The starting design is an 88-residue minibinder that rests its second and third helices, nearby loops and part of its fourth helix against the target, a putative Se/S carrier protein-like domain-containing protein from Cetobacterium.

Target sequence: MNQEIFLLLAAESTHLVMKIEKILLDNNLVVRVIPLPTELKATCGLSVKCNMEDLEIIKKLLKENEVQVDFYKGSKIGFKKEFELLTF

Starting binder: GEKEEEEALEIIQKKFTGREFTYFMLFLAMVKKESGRYGIAKPKKDLLEFGEHFKKRPKRFLGDDFEEWLKSSEENKRLAKKFKKEYQ

A model of the two together, with the target as the first chain:
């Protein structure tokens, strides 16, 4: 299978991105900071890449810490990437 | 803007070794290329904050996505050689 599914978090600032990374790392979650995909327009060019299976834990942690982010389901097939805004 | 970015980079460069700054600048180049017009360096405060995080845990940013980007084109490889010459 050559499809990758992941969670992407977009935030309004570098400060928020780094805060999100720290919260998730402190809770032993897999986290990577990568460039914000071109398709997504925000003031910060950084984003947080996570495992999709951690979605519910991440939602809980970020709500508890009052951090506002946009959640995207990212999919990569070959060289193509697609993003879907997740709503709750 | 651009003046604030330059001021932040000068401050950061003084705190980094040449090799640390080389890879920091390469990561910023990746963000600019992959995110287009939405770089991380818009406000001086955020770039300085990112620099501190990068210095503390550079491997969190120089992972597989960065390595893939660096190898993805001859342009990116030439940029790495240029920055090594310029900053080291």
């Amino acid at each position: 299978m050559n499809q990758e599914i992941f969670l992407l978090l977009a935030a309004e600032s570098t400060h928020l991105v780094m805060k999100i990374e720290k919260i998730l790392l402190d809770n032993n979650l897999v986290v990577r900071v990568i460039p914000l995909p071109t398709e997504l327009k925000a003031t910060c060019g950084l984003s947080v890449k996570c495992n999709m299976e951690d979605l519910e834990i991440i939602k809980k942690l970020l709500k508890e810490n009052e951090v506002q982010v946009d959640f995207y389901k990212g999919s990569k097939i070959g060289f193509k990437k697609e993003f879907e805004l997740l709503t709750f | 803007g651009e003046k604030e970015e330059e001021e932040a980079l000068e401050i950061i460069q003084k705190k980094f070794t040449g090799r640390e700054f080389t890879y920091f600048m390469l990561f910023l180049a990746m963000v600019k290329k992959e995110s287009g017009r939405y770089g991380i360096a818009k406000p001086k405060k955020d770039l300085l904050e990112f620099g501190e995080h990068f210095k503390k845990r550079p491997k969190r940013f120089l992972g597989d996505d960065f390595e893939e980007w660096l190898k993805s084109s001859e342009e990116n490889k030439r940029l790495a050689k240029k920055f090594k010459k310029e900053y080291q």

The binder's second helix lies over target Pro35, Gly45 and Leu46, while its third meets the target helix bearing Thr14, His15 and Met18. All structures and binding changes here are computed, not measured. Each substitution is made in the binder, on the running best.

## Round 1: Phe50

Q: Phe50 packs against target Met18 and Leu46. Does the binder bind better with glutamine in its place?

A: No, predicted binding is far worse. No reliable bound arrangement emerges, probably because a polar amide cannot replace a ring between two greasy side chains.

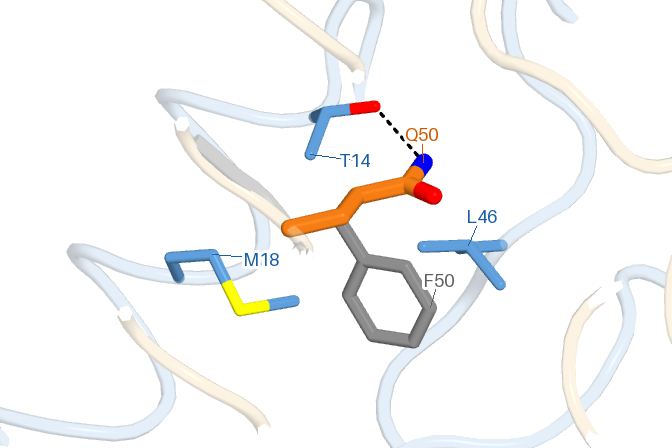
Glutamine (orange) in place of Phe50 (gray), with target Thr14, Met18 and Leu46 (blue). The close-ups each come from a single predicted structure, whose polar contacts are dashed; the discussion ignores those that don't recur across predictions.

## Round 2: Phe27

Q: Phe27, in the second helix, leans on target Leu46. Would a variant with arginine there bind less well than the running best?

A: Yes, far less well in the prediction. The binder's placement becomes uncertain, suggesting that this hydrophobic patch accommodates a charge poorly.

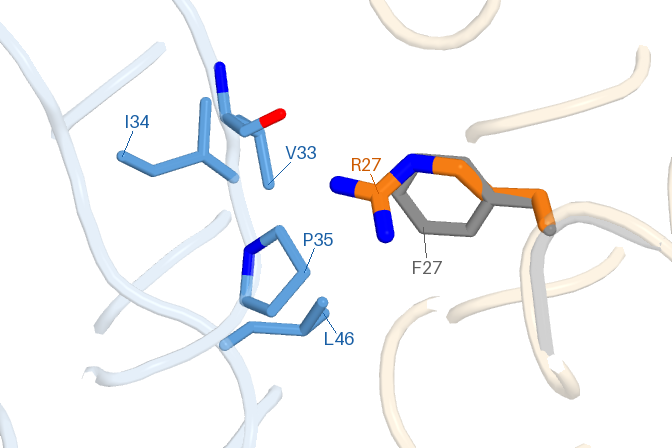
Arginine in place of Phe27, laid onto the earlier pose, with target Val33, Ile34, Pro35 and Leu46.

## Round 3: Arg57

Q: Loop residue Arg57 forms a salt bridge with target Glu21 and touches target Leu25. Is isoleucine in its place a neutral change?

A: No, it is predicted to be very detrimental. The complex has no dependable geometry, perhaps because isoleucine offers target Glu21 no polar partner.

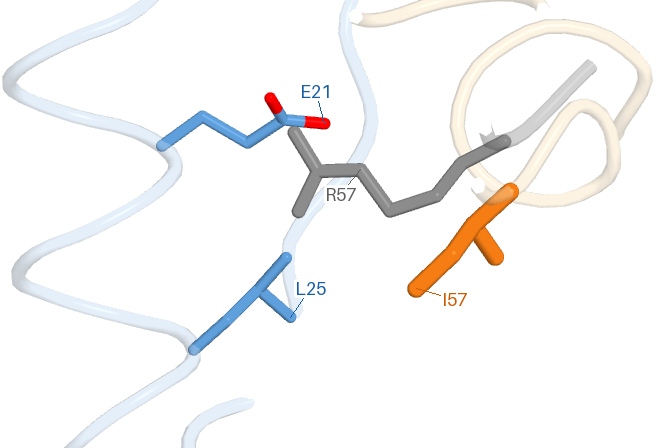
Isoleucine in place of Arg57, with target Glu21 and Leu25.

## Round 4: Phe27

Q: With leucine in place of Phe27, the ring against target Leu46, is binding going to be worse?

A: Yes, far worse as modelled, with no convincing fit. Since arginine also fares badly, the position seems to need the ring's size or shape as well as its hydrophobicity.

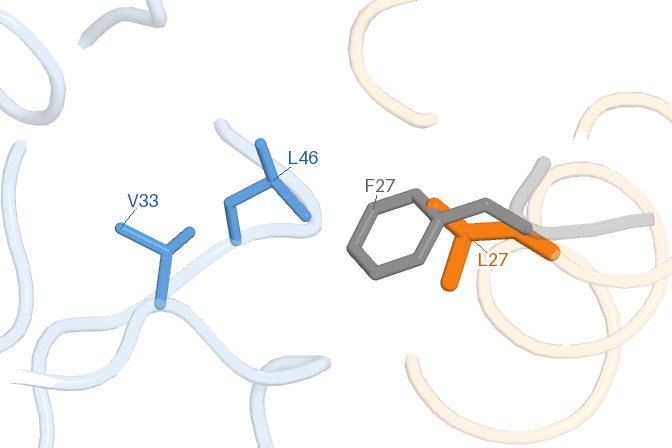
Leucine in place of Phe27, with target Val33 and Leu46.

## Round 5: His53

Q: His53, in the third helix, rests on target Met18. Could you say whether valine in its place is favourable?

A: Yes, it is predicted to be highly favourable, and this variant becomes the running best. Val53 keeps the contact, and binder Glu49 now reaches the same methionine. A compact nonpolar side chain likely suits it better than a polar ring.

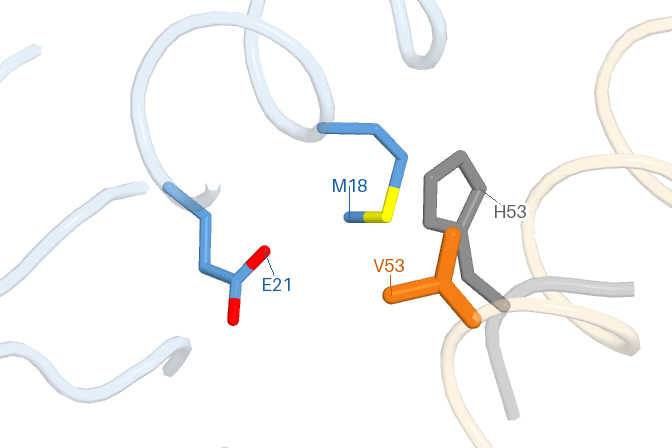
Valine in place of His53, with target Met18 and Glu21.

## Round 6: Ser35

Q: Ser35, in the second helix, hydrogen-bonds to the backbone of target Leu36 and Gly45. Tighter or looser binding with valine in its place?

A: Much looser, by prediction. Valine touches both residues but has no hydroxyl to bond with them, which probably explains the drop. Binder Phe27 also loses a contact with target Val33.

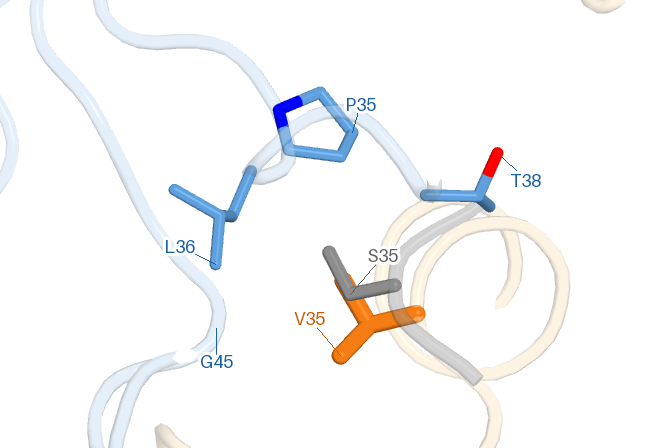
Valine in place of Ser35, with target Pro35, Leu36, Thr38 and Gly45.

## Round 7: Val31

Q: Binder Val31, in the second helix, nestles against target Pro35, Gly45 and Leu46. Is binding better with leucine there?

A: No, it is computed to be about the same. Leucine gives up the glycine contact but keeps the other two, which apparently suffices. Valine stays.

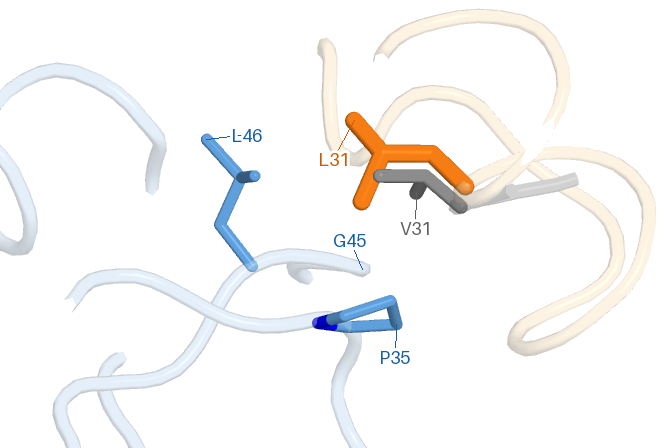
Leucine in place of binder Val31, with target Pro35, Gly45 and Leu46.

## Round 8: Phe61

Q: Phe61 reaches from a loop to target Met18 and Val33. Would a variant with valine there bind less well?

A: Yes, it is expected to bind far less well. No trustworthy binding position is found; valine is probably too short to span the target's helix and strand.

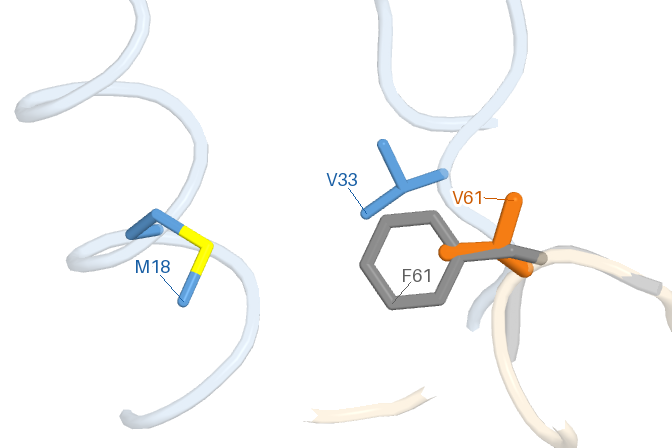
Valine in place of Phe61, with target Met18 and Val33.

## Round 9: Tyr38

Q: Loop residue Tyr38 only grazes target Gly45. Is phenylalanine in its place neutral for binding?

A: Yes, neutral in the prediction, and it is not kept. The new ring just brushes target Ala42, and the missing hydroxyl seems to matter little.

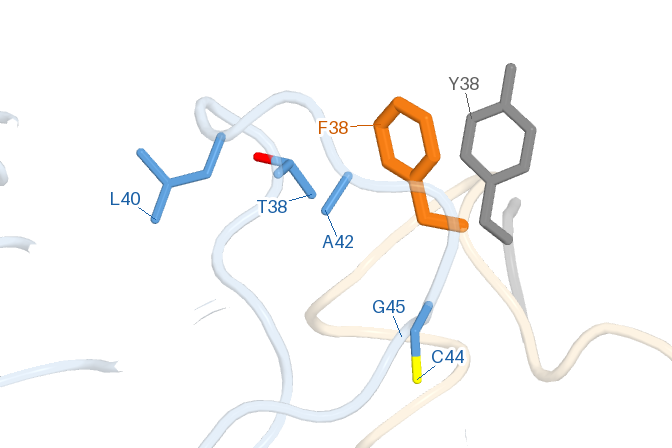
Phenylalanine in place of Tyr38, with target residues including Ala42 and Gly45.

## Round 10: Glu49

Q: Glu49, in the third helix, hydrogen-bonds to target His15 and packs against it and target Met18. Is a leucine variant going to bind worse?

A: No, about equally as modelled, so glutamate remains. Leucine touches both residues without the hydrogen bond, and nonpolar packing may make up the difference.

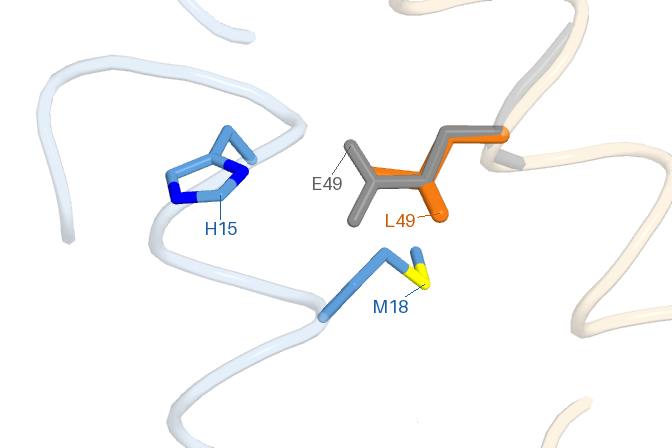
Leucine in place of Glu49, with target His15 and Met18.

## Round 11: Lys59

Q: Loop residue Lys59 hydrogen-bonds through its backbone to target Arg32. Is tryptophan in its place a favourable change?

A: No, it is predicted to be strongly unfavourable. Trp59 makes no lasting target contact, and target Val33 loses both its packing with binder Phe27 and its backbone bond with binder Arg60. The bulky ring may unsettle the loop.

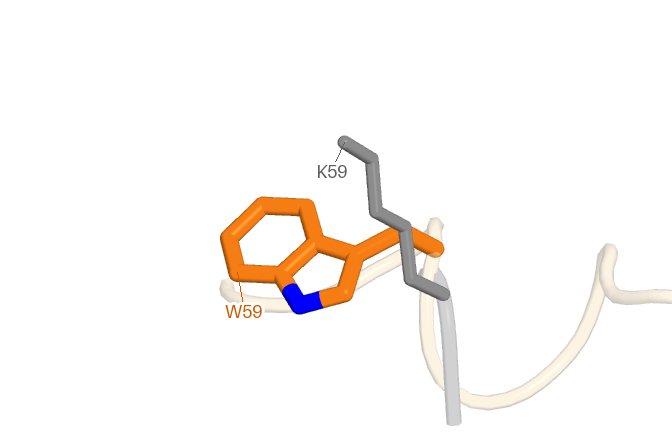
Tryptophan in place of Lys59, with no target residue near enough to draw.

## Round 12: Arg60

Q: Loop residue Arg60 touches target Leu25, shares a backbone hydrogen bond with target Val33 and sits near target Arg32. Tighter or looser with serine in its place?

A: Tighter, by prediction, and this becomes the running best. Ser60 keeps the backbone bond and hydrogen-bonds to target Glu21. Binder Arg57 now packs against that glutamate, and binder Gly39 gains a backbone bond with target Gly45, though binder Val31 leaves target Pro35. The gain plausibly reflects the new bonds and relief of repulsion between two arginines.

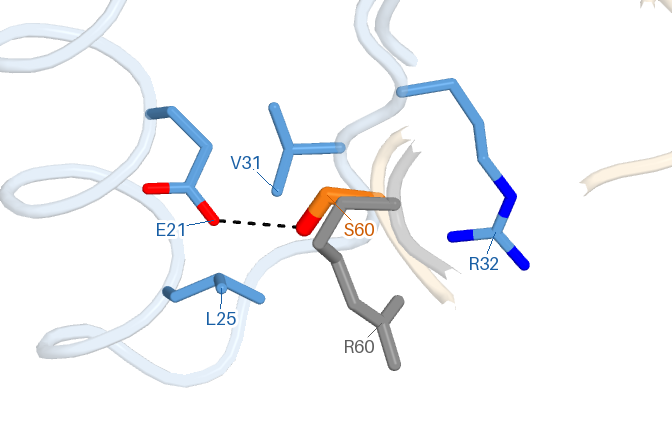
Serine in place of Arg60, with target Glu21, Leu25, Val31 and Arg32.

## Round 13: Gly39

Q: Gly39, in a loop, bonds backbone to backbone with target Gly45. Does asparagine in its place improve binding?

A: No, predicted binding is about the same, and glycine stays. Asn39 bonds to the backbone of target Thr43 instead, perhaps offsetting the bonds that it and binder Ser35 no longer make to target Gly45.

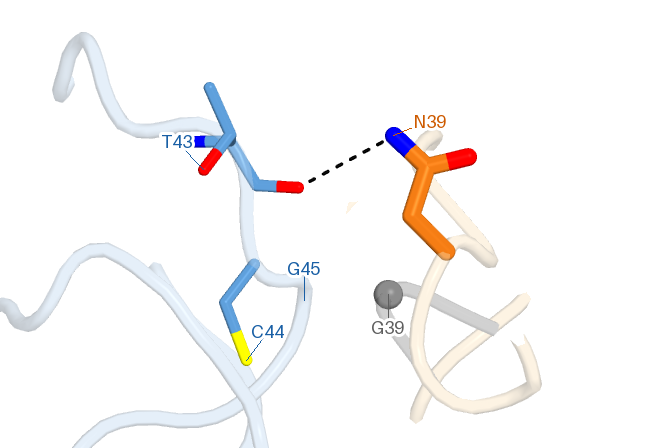
Asparagine in place of Gly39, with target Thr43, Cys44 and Gly45.

## Round 14: Ala41

Q: Loop residue Ala41 scarcely reaches target Thr14. Would a threonine variant bind less well than the running best?

A: No, about as well in the computation, and alanine is retained. Thr41 has no consistent target contact, and the bond between binder Gly39 and target Gly45 disappears at little apparent cost.

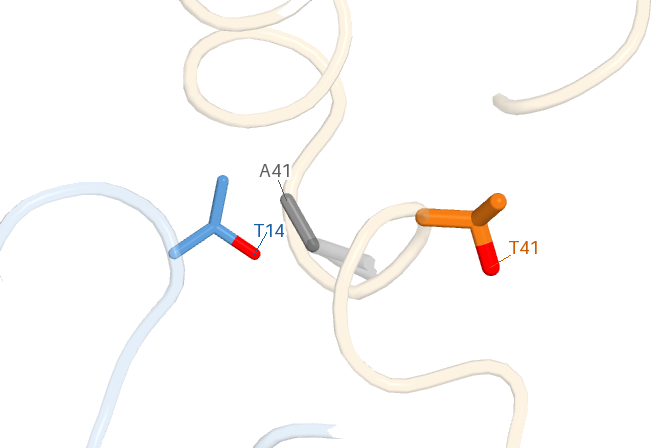
Threonine in place of Ala41, with target Thr14.

## Round 15: Arg57

Q: Arg57 now both packs against target Glu21 and pairs with its charge. Is histidine in its place a neutral change?

A: Yes, neutral as modelled, so arginine stays. His57 hydrogen-bonds to target Glu21 and touches it and target Leu25. The contrast with isoleucine suggests that a polar partner suffices, although isoleucine was tried before Val53 and Ser60 were present.

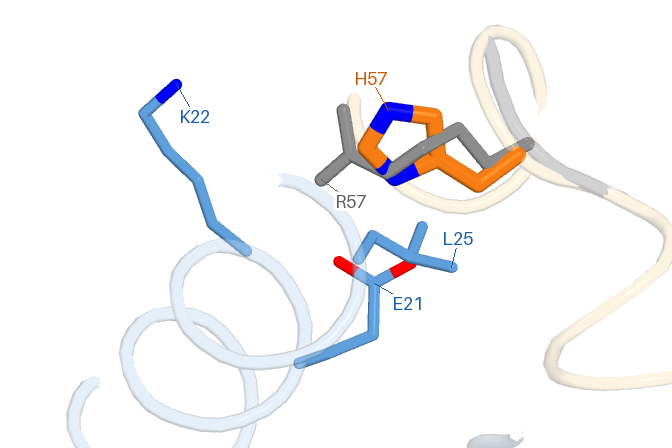
Histidine in place of Arg57, with target Glu21, Lys22 and Leu25.

## Round 16: Met30

Q: Met30, in the second helix, lies against target Pro35. Is binding going to be worse with tryptophan in its place?

A: No, it is predicted to be about equal, and methionine remains. Trp30 also covers target Ile34, and binder Val31 regains target Pro35, while binder Gly39 loses its bond to target Gly45. The extra packing brings no evident benefit.

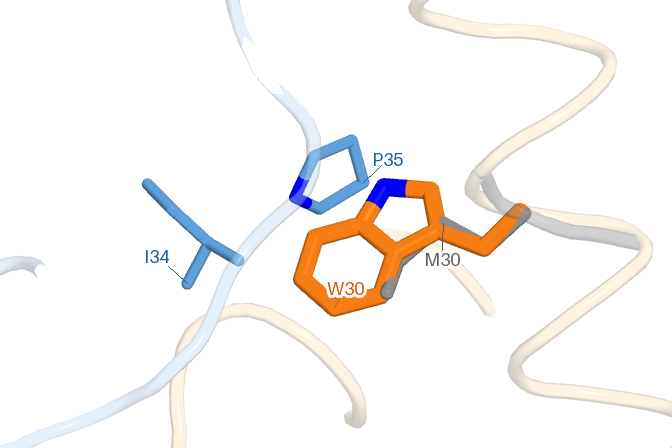
Tryptophan in place of Met30, with target Ile34 and Pro35.

## Round 17: Glu49

Q: Glu49 still bonds to target His15 and touches target Met18. Could you say whether glutamine in its place is favourable?

A: It is computed to be neither favourable nor harmful, and is not adopted. Gln49 keeps both interactions, though the bond from binder Gly39 to target Gly45 lapses. As with leucine, the negative charge appears dispensable.

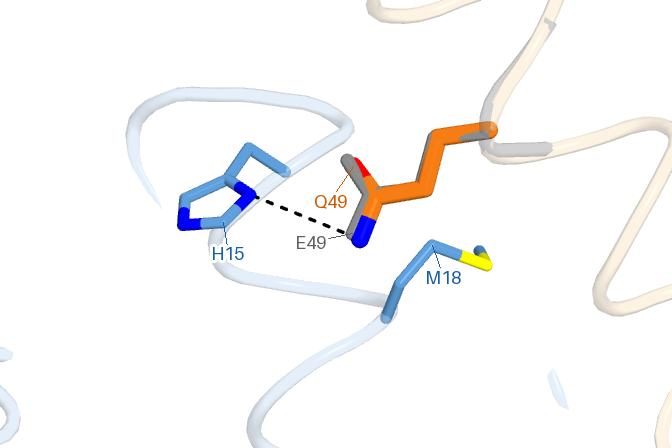
Glutamine in place of Glu49, with target His15 and Met18.

## Round 18: Lys59

Q: In the running best, Lys59 only skims target Arg32. Tighter or looser with glutamate in its place?

A: Neither, really, by prediction, so lysine stays. Glu59 hardly meets the arginine either, which may be why reversing the charge earns nothing. Binder Ile40 picks up a contact with target Gly45.

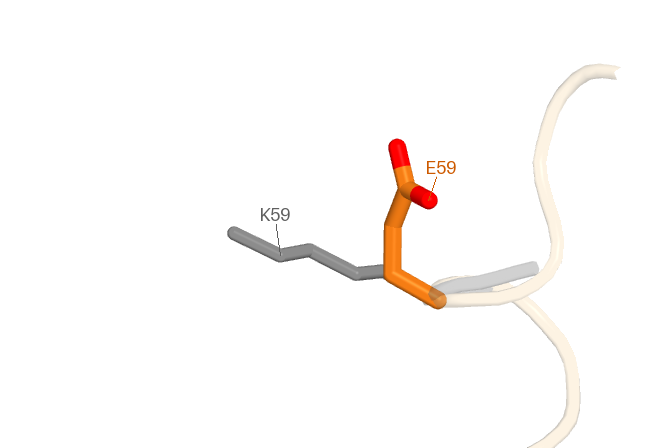
Glutamate in place of Lys59, with no target residue near enough to draw.

## Round 19: Tyr38

Q: Tyr38 makes only glancing contact with target Gly45. Does the binder bind better with glutamine there?

A: No, modelled binding is about the same, and tyrosine stays. Gln38 lightly brushes the target loop from Ala42 to Gly45, consistent with a peripheral position.

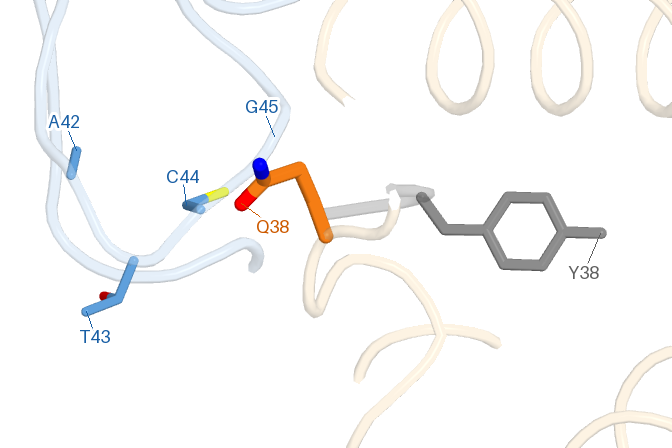
Glutamine in place of Tyr38, with target Ala42, Thr43, Cys44 and Gly45.

## The overall best and the target's preferences

The best design carries valine in place of His53 and serine in place of Arg60. It is predicted to bind far better than the start, with a confidently modelled interface.

Final binder: GEKEEEEALEIIQKKFTGREFTYFMLFLAMVKKESGRYGIAKPKKDLLEFGEVFKKRPKSFLGDDFEEWLKSSEENKRLAKKFKKEYQ

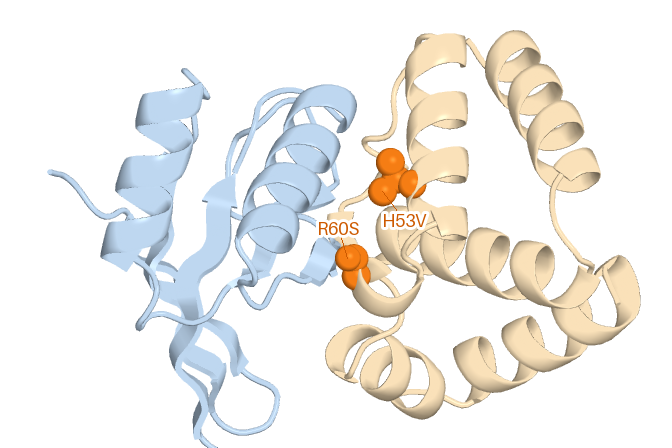
The final complex, with the target pale blue, the binder pale orange and the substituted side chains, Val53 and Ser60, as orange spheres.

The predictions favour aromatic rings at binder positions 27, 50 and 61, covering the hydrophobic patch of target Met18, Val33 and Leu46, with a compact nonpolar residue at binder position 53. Around this core they favour polar partners: binder Ser35 for the backbone of target Leu36 and Gly45, and binder Ser60 with arginine or histidine at 57 for target Glu21. Binder Asp65 and Glu68 form salt bridges with target Lys49 and Lys76, but their importance is untested.

Binder positions 30, 31, 38, 39, 41 and 49 accept the substitutions tried, without predicted gain. The predictions argue against trading the three core phenylalanines for smaller or polar residues, putting branched nonpolar side chains at 35 or 57, placing a bulky ring at 59, or keeping a positive charge at 60 beside target Arg32.